The binder, an antibody Fv, covered a patch of helix, strand and loop on a DUF5348 domain-containing protein from Verrucomicrobiae. The patch had an exposed tryptophan at its center, with acidic and basic side chains along one flank. The structures and effects on binding described here all came from prediction, so they are plausible estimates and not measurements.

Target: MNRKRLKRRNFSFMWDELIHLDDGSLWRLADPEGSHHDVTWWQSGESVDLERHGAGLVLHNRERREDVPIVAAVEPKLELAA

Starting design: VH: DVQLQESGPSLVKPSQTLSLTCSVTGDSVTSNSWSWIRKFPGNRLEYMGYVYVSGKTNYNPSLKSRISITRDTSKNQYYLDLNSVTTEDTATYYCANPQYGYWGQGTLVTVSA VL: DIVLTQSPATLSVTPGNSVSLSCRASQSINQFLHWYQQKSHESPRLLIKAASILESGIPSRFSGSGSGTDFTLSINSVETEDFGMYFCQQSFQYPYTFGGGTKLEIK

Structure prediction before any mutation:
């Protein structure tokens, strides 16, 4: 019961535990020790669902059937000169 | 425990299709991604391709039109077909999921006239 | 394709001594590098995940480090069962690729 799909996107890439989706949204691993390794195998264009699992958010990879706990993030910008 | 076992011919003639079977026990062939990897003489490893849980495939571009990976859920097996082989396809072939450390024992396939 | 260069090609060591094996990537691959051991007549065995995460069941004398282009597998106090081939493998960009291997042999 406690699972709800919020939106469907494509995975773009992960860098330093920051996941980038094709809509420009950014997500940080909530449990990097448990999930970082799986995401190091994900490839650009793989279909993912953003889901609510109880009180937490999960990124569900539909191609691999893997769940990764996440939280919303904002990429630190190197736009100090901007 | 997940176990993978390759089966198929050990000798294939040039220009024929190399066909191998991987039997999966301890997991469903549709519950994980499954790969074919080969090791050439001289210890060079090549990631040939894989089939996702979804059934989509991703193939090494070096093999693109020659390779096919399929699966049969009723037999819990997945397959490699490699078309138009040459002697340069002589290698030990592994079925595997390297992400989780699952490897078959490997099967040597020799391509020779 | 991303090229992984392993060095040295062969490393001779007396049991009880410690060694380090190098893997260098042709471009940054962050931490998307994995290490395997393959002994004669055996299948590859996963040792280290994502550069530094020890696989369950692997002895703690094995460790991995590095990020970007330079990666190291370390074996403290080599045991006789550790001799064999060691391969690095990247999952940053398909096609996934392997290094050429380092043979660890008894001195």
């Amino acid at each position: 019961m406690n699972r709800k799909r919020l939106k469907r996107r494509n995975f773009s890439f992960m860098w330093d535990e920051l996941i980038h989706l094709d809509d420009g949204s950014l997500w940080r691993l909530a449990d990097p020790e448990g999930s970082h390794h799986d995401v190091t195998w994900w490839q650009s264009g793989e279909s993912v669902d953003l889901e609510r699992h109880g009180a937490g958010l999960v990124l569900h990879n539909r191609e691999r059937r893997e769940d990764v706990p996440i939280v919303a993030a904002v990429e630190p910008k190197l736009e100090l000169a901007a | 425990d997940v176990q993978l076992q390759e089966s198929g011919p050990s000798l294939v003639k040039p220009s024929q299709t190399l066909s191998l079977t991987c039997s999966v026990t301890g997991d469903s062939v549709t519950s994980n991604s499954w790969s074919w990897i080969r090791k050439f003489p001289g210890n060079r490893l090549e990631y040939m391709g894989y089939v996702y849980v979804s059934g989509k495939t991703n193939y090494n571009p070096s093999l693109k039109s020659r390779i096919s990976i399929t699966r049969d859920t009723s037999k819990n097996q997945y397959y490699l077909d490699l078309n138009s082989v040459t002697t340069e396809d002589t290698a030990t072939y592994y079925c595997a999921n390297p992400q989780y450390g699952y490897w078959g024992q490997g099967t040597l396939v020799t391509v020779s006239a | 394709d991303i090229v992984l260069t392993q060095s040295p090609a062969t490393l001779s060591v007396t049991p009880g001594n410690s060694v380090s094996l190098s893997c260098r990537a042709s471009q940054s691959i962050n931490q998307f590098l994995h290490w395997y051991q393959q002994k004669s007549h055996e299948s590859p065995r996963l040792l280290i995940k994502a550069a530094s995460i020890l696989e369950s069941g692997i002895p703690s004398r094995f460790s991995g480090s590095g990020s970007g282009t330079d990666f190291t597998l370390s074996i403290n106090s080599v045991e006789t069962e550790d001799f064999g081939m060691y391969f690095c493998q990247q999952s940053f960009q398909y096609p996934y690729t392997f290094g050429g291997g380092t043979k660890l042999e008894i001195k």

Binder residues carry HC (heavy chain) or LC (light chain), and residues without a prefix are the target's. Numbering is sequential along each chain. At the start, both chains surrounded W41. CDR-H3 reached H37, D38 and E66, CDR-H2 lay against E46 and E63 to R65, and the light chain covered M14, W15, H36, T40 and Q43.

## Candidate 1

HC Y100->P replaced a CDR-H3 tyrosine that lay against D38 and hydrogen-bonded to D38 and E66. It ranked far worse than the starting design, and no reliable pose emerged. Proline cannot donate those bonds and restricts the backbone, so it may also have distorted the loop.

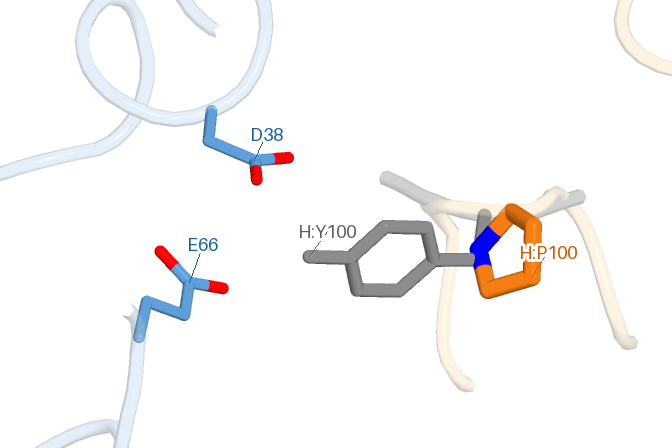
HC Y100->P overlaid on the earlier pose near D38 and E66, with the old side chain gray, the new one orange and target residues blue. Only one of the repeated predictions is pictured each time, with dashes for its possible hydrogen bonds; the text goes by what most predictions agree on, which may be fewer bonds.

## Candidate 2

LC K49->Y changed a framework lysine resting against H37. The calculation strongly disfavored it and could not place the binder with confidence. A rigid ring may not have fitted where the flexible lysine had.

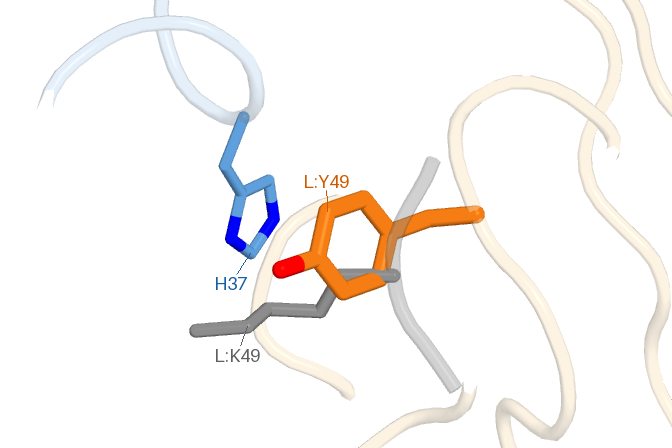
LC K49->Y beside H37.

## Candidate 3

HC Q99->E + LC S91->L altered both sides of the W41 site. The glutamine touched H37 and W41 and hydrogen-bonded to H37, D38 and E66. The CDR-L3 serine touched W41 and bonded to T40 and Q43. The pair scored far below the incumbent, without a dependable pose. Glutamate could have repelled D38 and E66, and leucine could have crowded W41, but the effects were not separated.

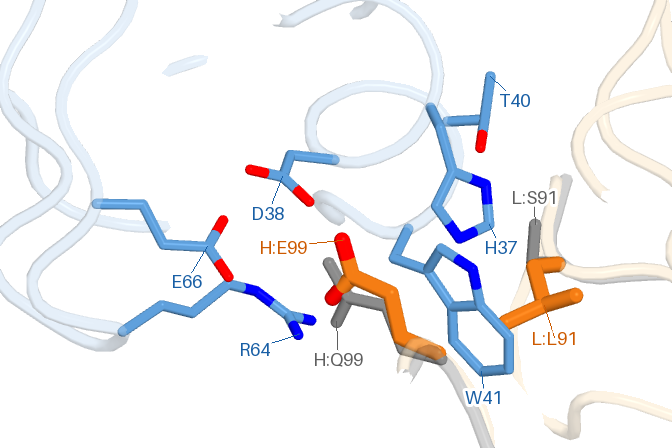
HC Q99->E + LC S91->L overlaid on the earlier pose, with H37, D38, T40, W41, R64 and E66.

## Candidate 4

LC Y96->L replaced a CDR-L3 tyrosine that contacted W41 and Q43 and hydrogen-bonded to R64 and the W41 backbone. It ranked better and became the incumbent. Leucine kept only the packing on W41. Elsewhere, HC Y52 gained a bond to R64 and LC N30 one to the M14 backbone, while LC F92 left W15. The smaller hydrophobic side chain perhaps let the binder settle more comfortably around W41.

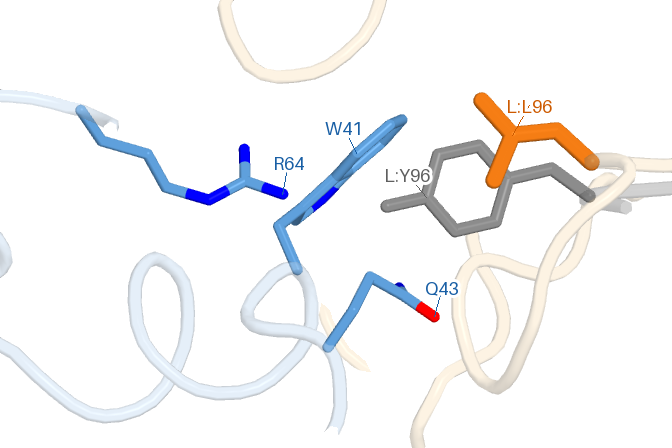
LC Y96->L with W41, Q43 and R64.

## Candidate 5

HC S54->N + HC Y100->W + LC N30->G + LC F32->K spanned the interface. HC S54 bonded to E63, HC Y100 to D38 and E66, and LC N30 to M14, while LC F32 lay on M14 and T40. The combination was expected to hurt badly. The binder adopted another pose, with the tryptophan against L18, L26, E75 and P76, and the lysine bonded to the backbone of V39, T40 and W42. The asparagine and glycine made little contact. Losing several anchors together probably allowed the move.

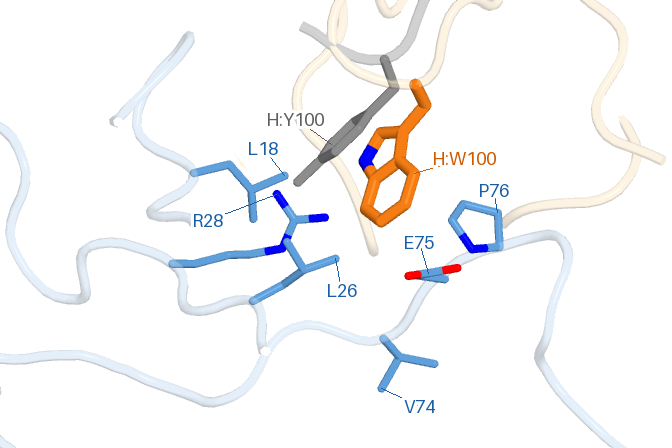
HC Y100->W with L18, L26, R28, V74, E75 and P76, the old binder overlaid on the new pose.

## Candidate 6

In HC S54->D + HC Y100->L + LC S91->E + LC F92->V, the first three residues had bonded to E63, to D38 and E66, and to T40 and Q43, respectively. LC F92 only grazed Q43. This candidate ranked far worse, and its placement was uncertain. Aspartate near E63 or glutamate confined beside W41 could have been responsible, though neither was tested alone.

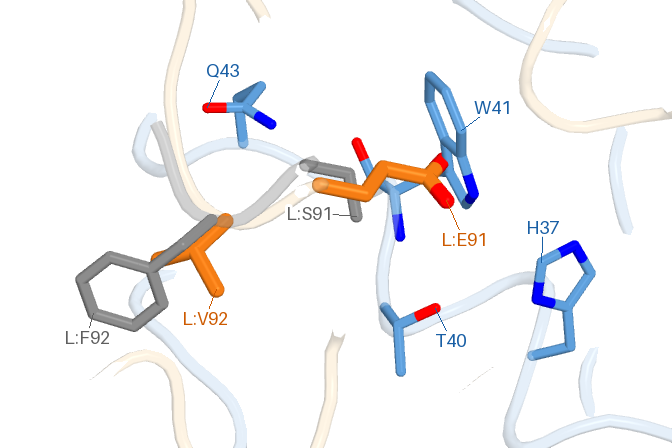
LC S91->E + LC F92->V overlaid on the earlier pose, with H37, T40, W41 and Q43.

## Candidate 7

HC Q99->R put a positive charge in place of the glutamine that touched W41 and bonded to H37, D38 and E66. It scored far below the incumbent. Arginine packed on D38 and W41 and formed salt bridges with D38 and E66, but also came close to the positive R64. HC Y100 lost its bonds to both acids, and HC Y52 its bond to R64. In this setting, repulsion and the displaced bonds apparently outweighed the salt bridges.

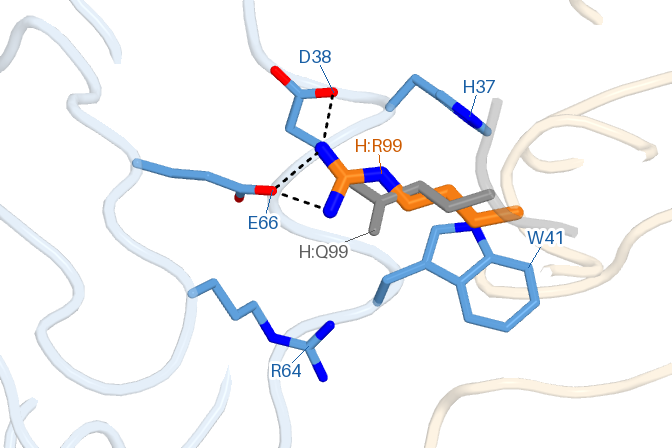
HC Q99->R among H37, D38, W41, R64 and E66.

## Candidate 8

HC Q99->R + LC Q93->E paired the same replacement beside D38 and E66 with an edit to a CDR-L3 glutamine that just brushed Q43. The calculation disfavored it heavily. Arginine made the same salt bridges, again sat near R64, and the same tyrosine bonds disappeared. The glutamate remained peripheral, probably too remote to compensate.

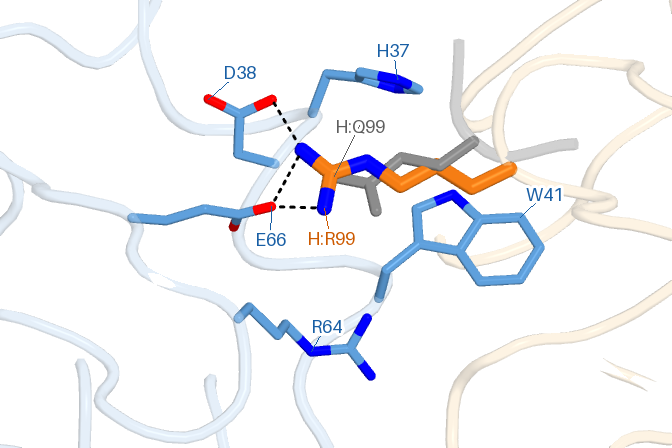
HC Q99->R in the paired candidate, with H37, D38, W41, R64 and E66.

## Candidate 9

LC F32->N exchanged the CDR-L1 ring lying on M14 and T40 for a small amide. It ranked far worse. Asparagine bonded to the T40 backbone, but the binder's pose changed, suggesting that this incumbent relied on the ring to hold its orientation.

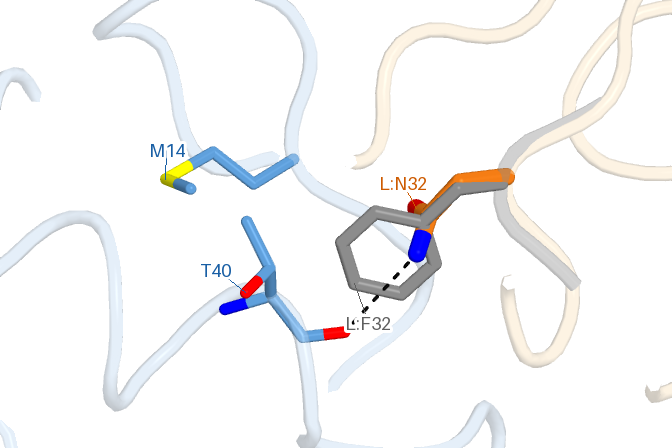
LC F32->N with M14 and T40, the old binder overlaid on the new pose.

## Candidate 10

LC S91->N + LC Y94->N edited CDR-L3, where the serine contacted T40, W41 and Q43 and the tyrosine lay against Q43 with a backbone bond. Together they were expected to hurt substantially. Both asparagines preserved those contacts, yet bonds were lost from LC H34 to W41, HC Q99 to E66 and HC Y52 to R64. Extra bulk at LC 91 may have nudged the interface, although the other edit could have contributed.

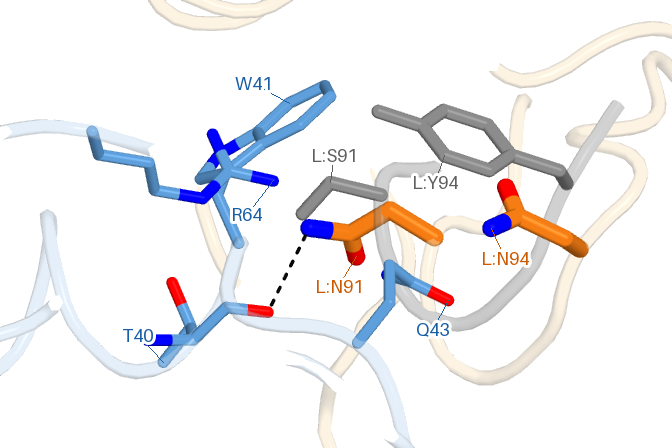
LC S91->N + LC Y94->N with T40, W41, Q43 and R64.

## Candidate 11

HC V53->A + HC P98->T + HC Q99->R + HC Y100->F reworked CDR-H2 and CDR-H3. The valine lay along E63 to R65, the proline and glutamine touched W41, and the glutamine and tyrosine both bonded to D38 and E66. The set was favored by the calculation and became the incumbent.

Alanine kept the valine's contacts, threonine only skimmed R64 and E66, and phenylalanine packed on W41. Arginine lay against H37, D38 and W41 and bridged to D38 and E66, now without the close approach to R64. HC Y50 took over the R64 bond from HC Y52, LC A50 reached H37, and LC N30 lost its M14 bond. Removing the tyrosine hydroxyl and the proline plausibly gave arginine room to engage the acids, but no edit could be credited individually.

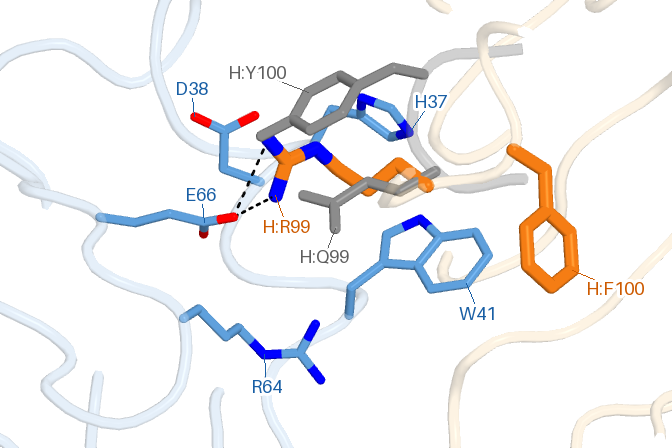
HC Q99->R + HC Y100->F with H37, D38, W41, R64 and E66.

## Candidate 12

LC F32->N + LC Q93->E revisited the ring on M14 and T40 and the glutamine at the edge of Q43. The pair scored above the incumbent and was carried forward. Asparagine packed on T40 and bonded to its backbone, LC N30 regained its M14 bond, and LC Q31 bonded to H36. The remodeled heavy chain may have held the pose well enough to make the ring unnecessary. The glutamate still scarcely met Q43, so contacts did not explain any part it played.

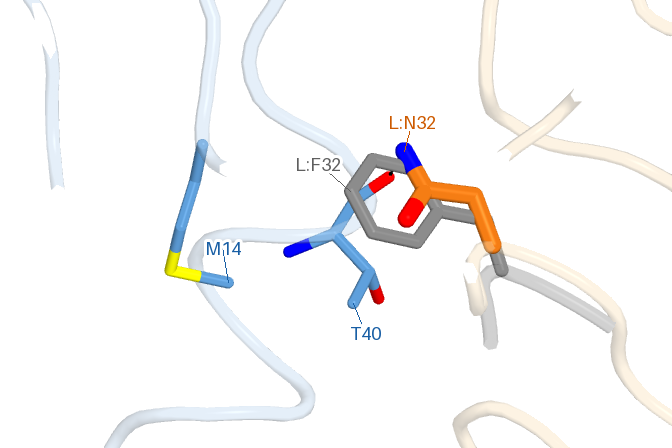
LC F32->N with M14 and T40.

## Candidate 13

HC Y52->V + HC S54->Y changed a CDR-H2 tyrosine that bonded to E46 and lay on E46, E63 and R64, and the serine bonded to E63. This ranked far worse. Valine touched only E63, while the new tyrosine lay over R62, E63 and R65 without the serine's bonds. HC A53 also lost its backbone bond to E63. New light-chain contacts with D16 and H36 apparently could not offset the loosened backbone pairing.

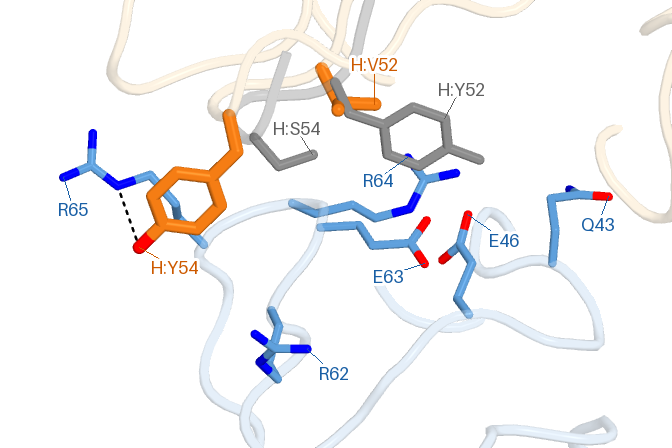
HC Y52->V + HC S54->Y with Q43, E46 and R62 to R65.

## Candidate 14

HC Y50->E + HC S54->W + HC R99->G + LC N30->M replaced residues bonded, respectively, to R64, to E63, to D38 and E66, and to M14. The result scored far below the incumbent. Glutamate hardly reached R64, and glycine offered only a backbone bond to H37. Tryptophan bonded to the R62 backbone and covered E63 and R65, while methionine lay on F13 and W15. The salt bridges of HC 99 and the backbone pairing with E63 were gone, and either loss could explain the drop.

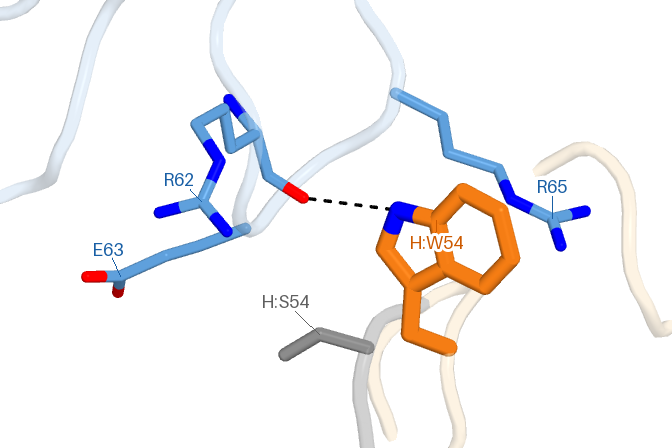
HC S54->W with R62, E63 and R65.

## Candidate 15

HC K56->G + HC R99->P + LC N32->Y + LC E93->S replaced a lysine salt-bridged to E63, the arginine bridging D38 and E66, the asparagine on T40 and the glutamate near Q43. The calculation strongly disfavored them. Glycine made no lasting contact, proline only packed on H37 and W41, and serine stayed marginal. Tyrosine lay on T40 and bonded to the M14 backbone, but LC Q31 lost its H36 bond. Leaving the acids without positive partners was the likeliest cost.

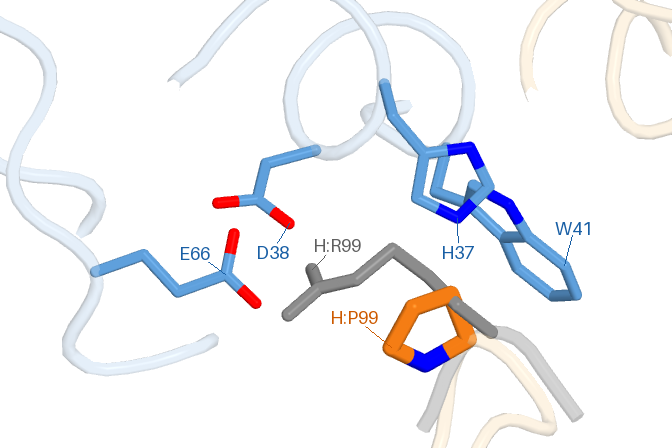
HC R99->P with H37, D38, W41 and E66.

## Candidate 16

HC S54->D + LC F92->Y changed the serine bonded to E63 and a ring in slight contact with T40 and Q43. The pair ranked worse. Aspartate kept the backbone pairing but lost the serine's additional bond and put negative charge beside E63. That seemed the more likely cause, since the tyrosine merely grazed Q43.

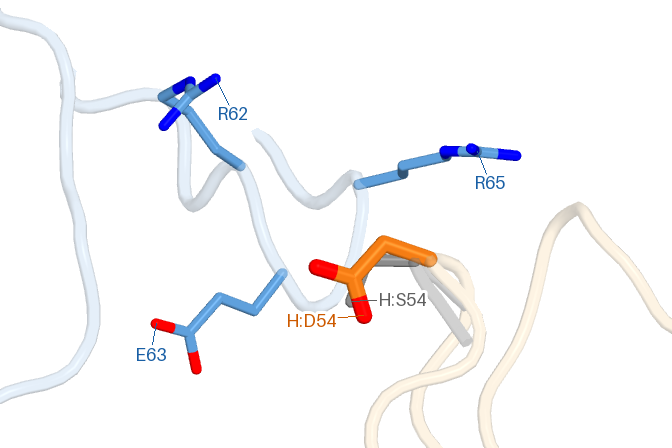
HC S54->D with R62, E63 and R65.

## What the predictions favor

Candidate 12 was the best overall and ranked far better than the start, with a confidently predicted interface. It carried HC V53->A + HC P98->T + HC Q99->R + HC Y100->F + LC F32->N + LC Q93->E + LC Y96->L.

Final design: VH: DVQLQESGPSLVKPSQTLSLTCSVTGDSVTSNSWSWIRKFPGNRLEYMGYVYASGKTNYNPSLKSRISITRDTSKNQYYLDLNSVTTEDTATYYCANTRFGYWGQGTLVTVSA VL: DIVLTQSPATLSVTPGNSVSLSCRASQSINQNLHWYQQKSHESPRLLIKAASILESGIPSRFSGSGSGTDFTLSINSVETEDFGMYFCQQSFEYPLTFGGGTKLEIK

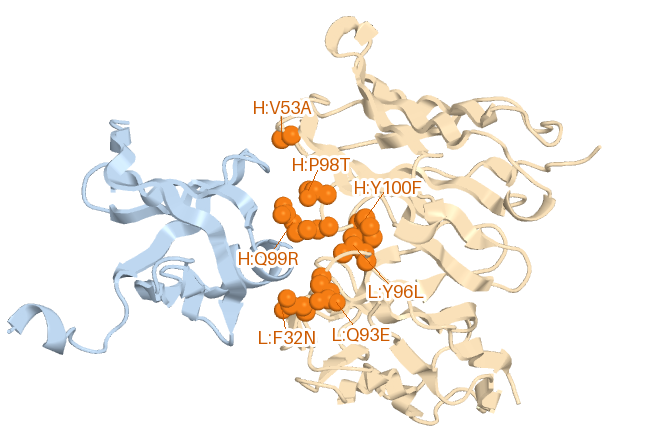
The final complex, with the target pale blue, the binder pale orange and side chains that differ from the start as orange spheres.

The predictions favored a close enclosure for W41, with leucine at LC 96, phenylalanine at HC 100, and the original LC H34, LC Q89 and small LC S91. For D38 and E66 they favored arginine at HC 99, but only with accompanying heavy-chain edits and clear of R64. Along E63 to R65, the preferred arrangement was backbone pairing through small residues at HC 53 and HC 54, tyrosines at HC 50 and HC 52 for R64 and E46, and lysine at HC 56 for E63. Asparagine at LC 32 suited T40 only on the later background, together with LC E93.

The clearest things to avoid were proline at HC 100 and tyrosine at LC 49, each disfavored alone. Evidence from combined edits also argued against acids facing D38, E63 or E66, larger side chains at HC 54 or LC 91, and removal of the positive partners of the target's acids.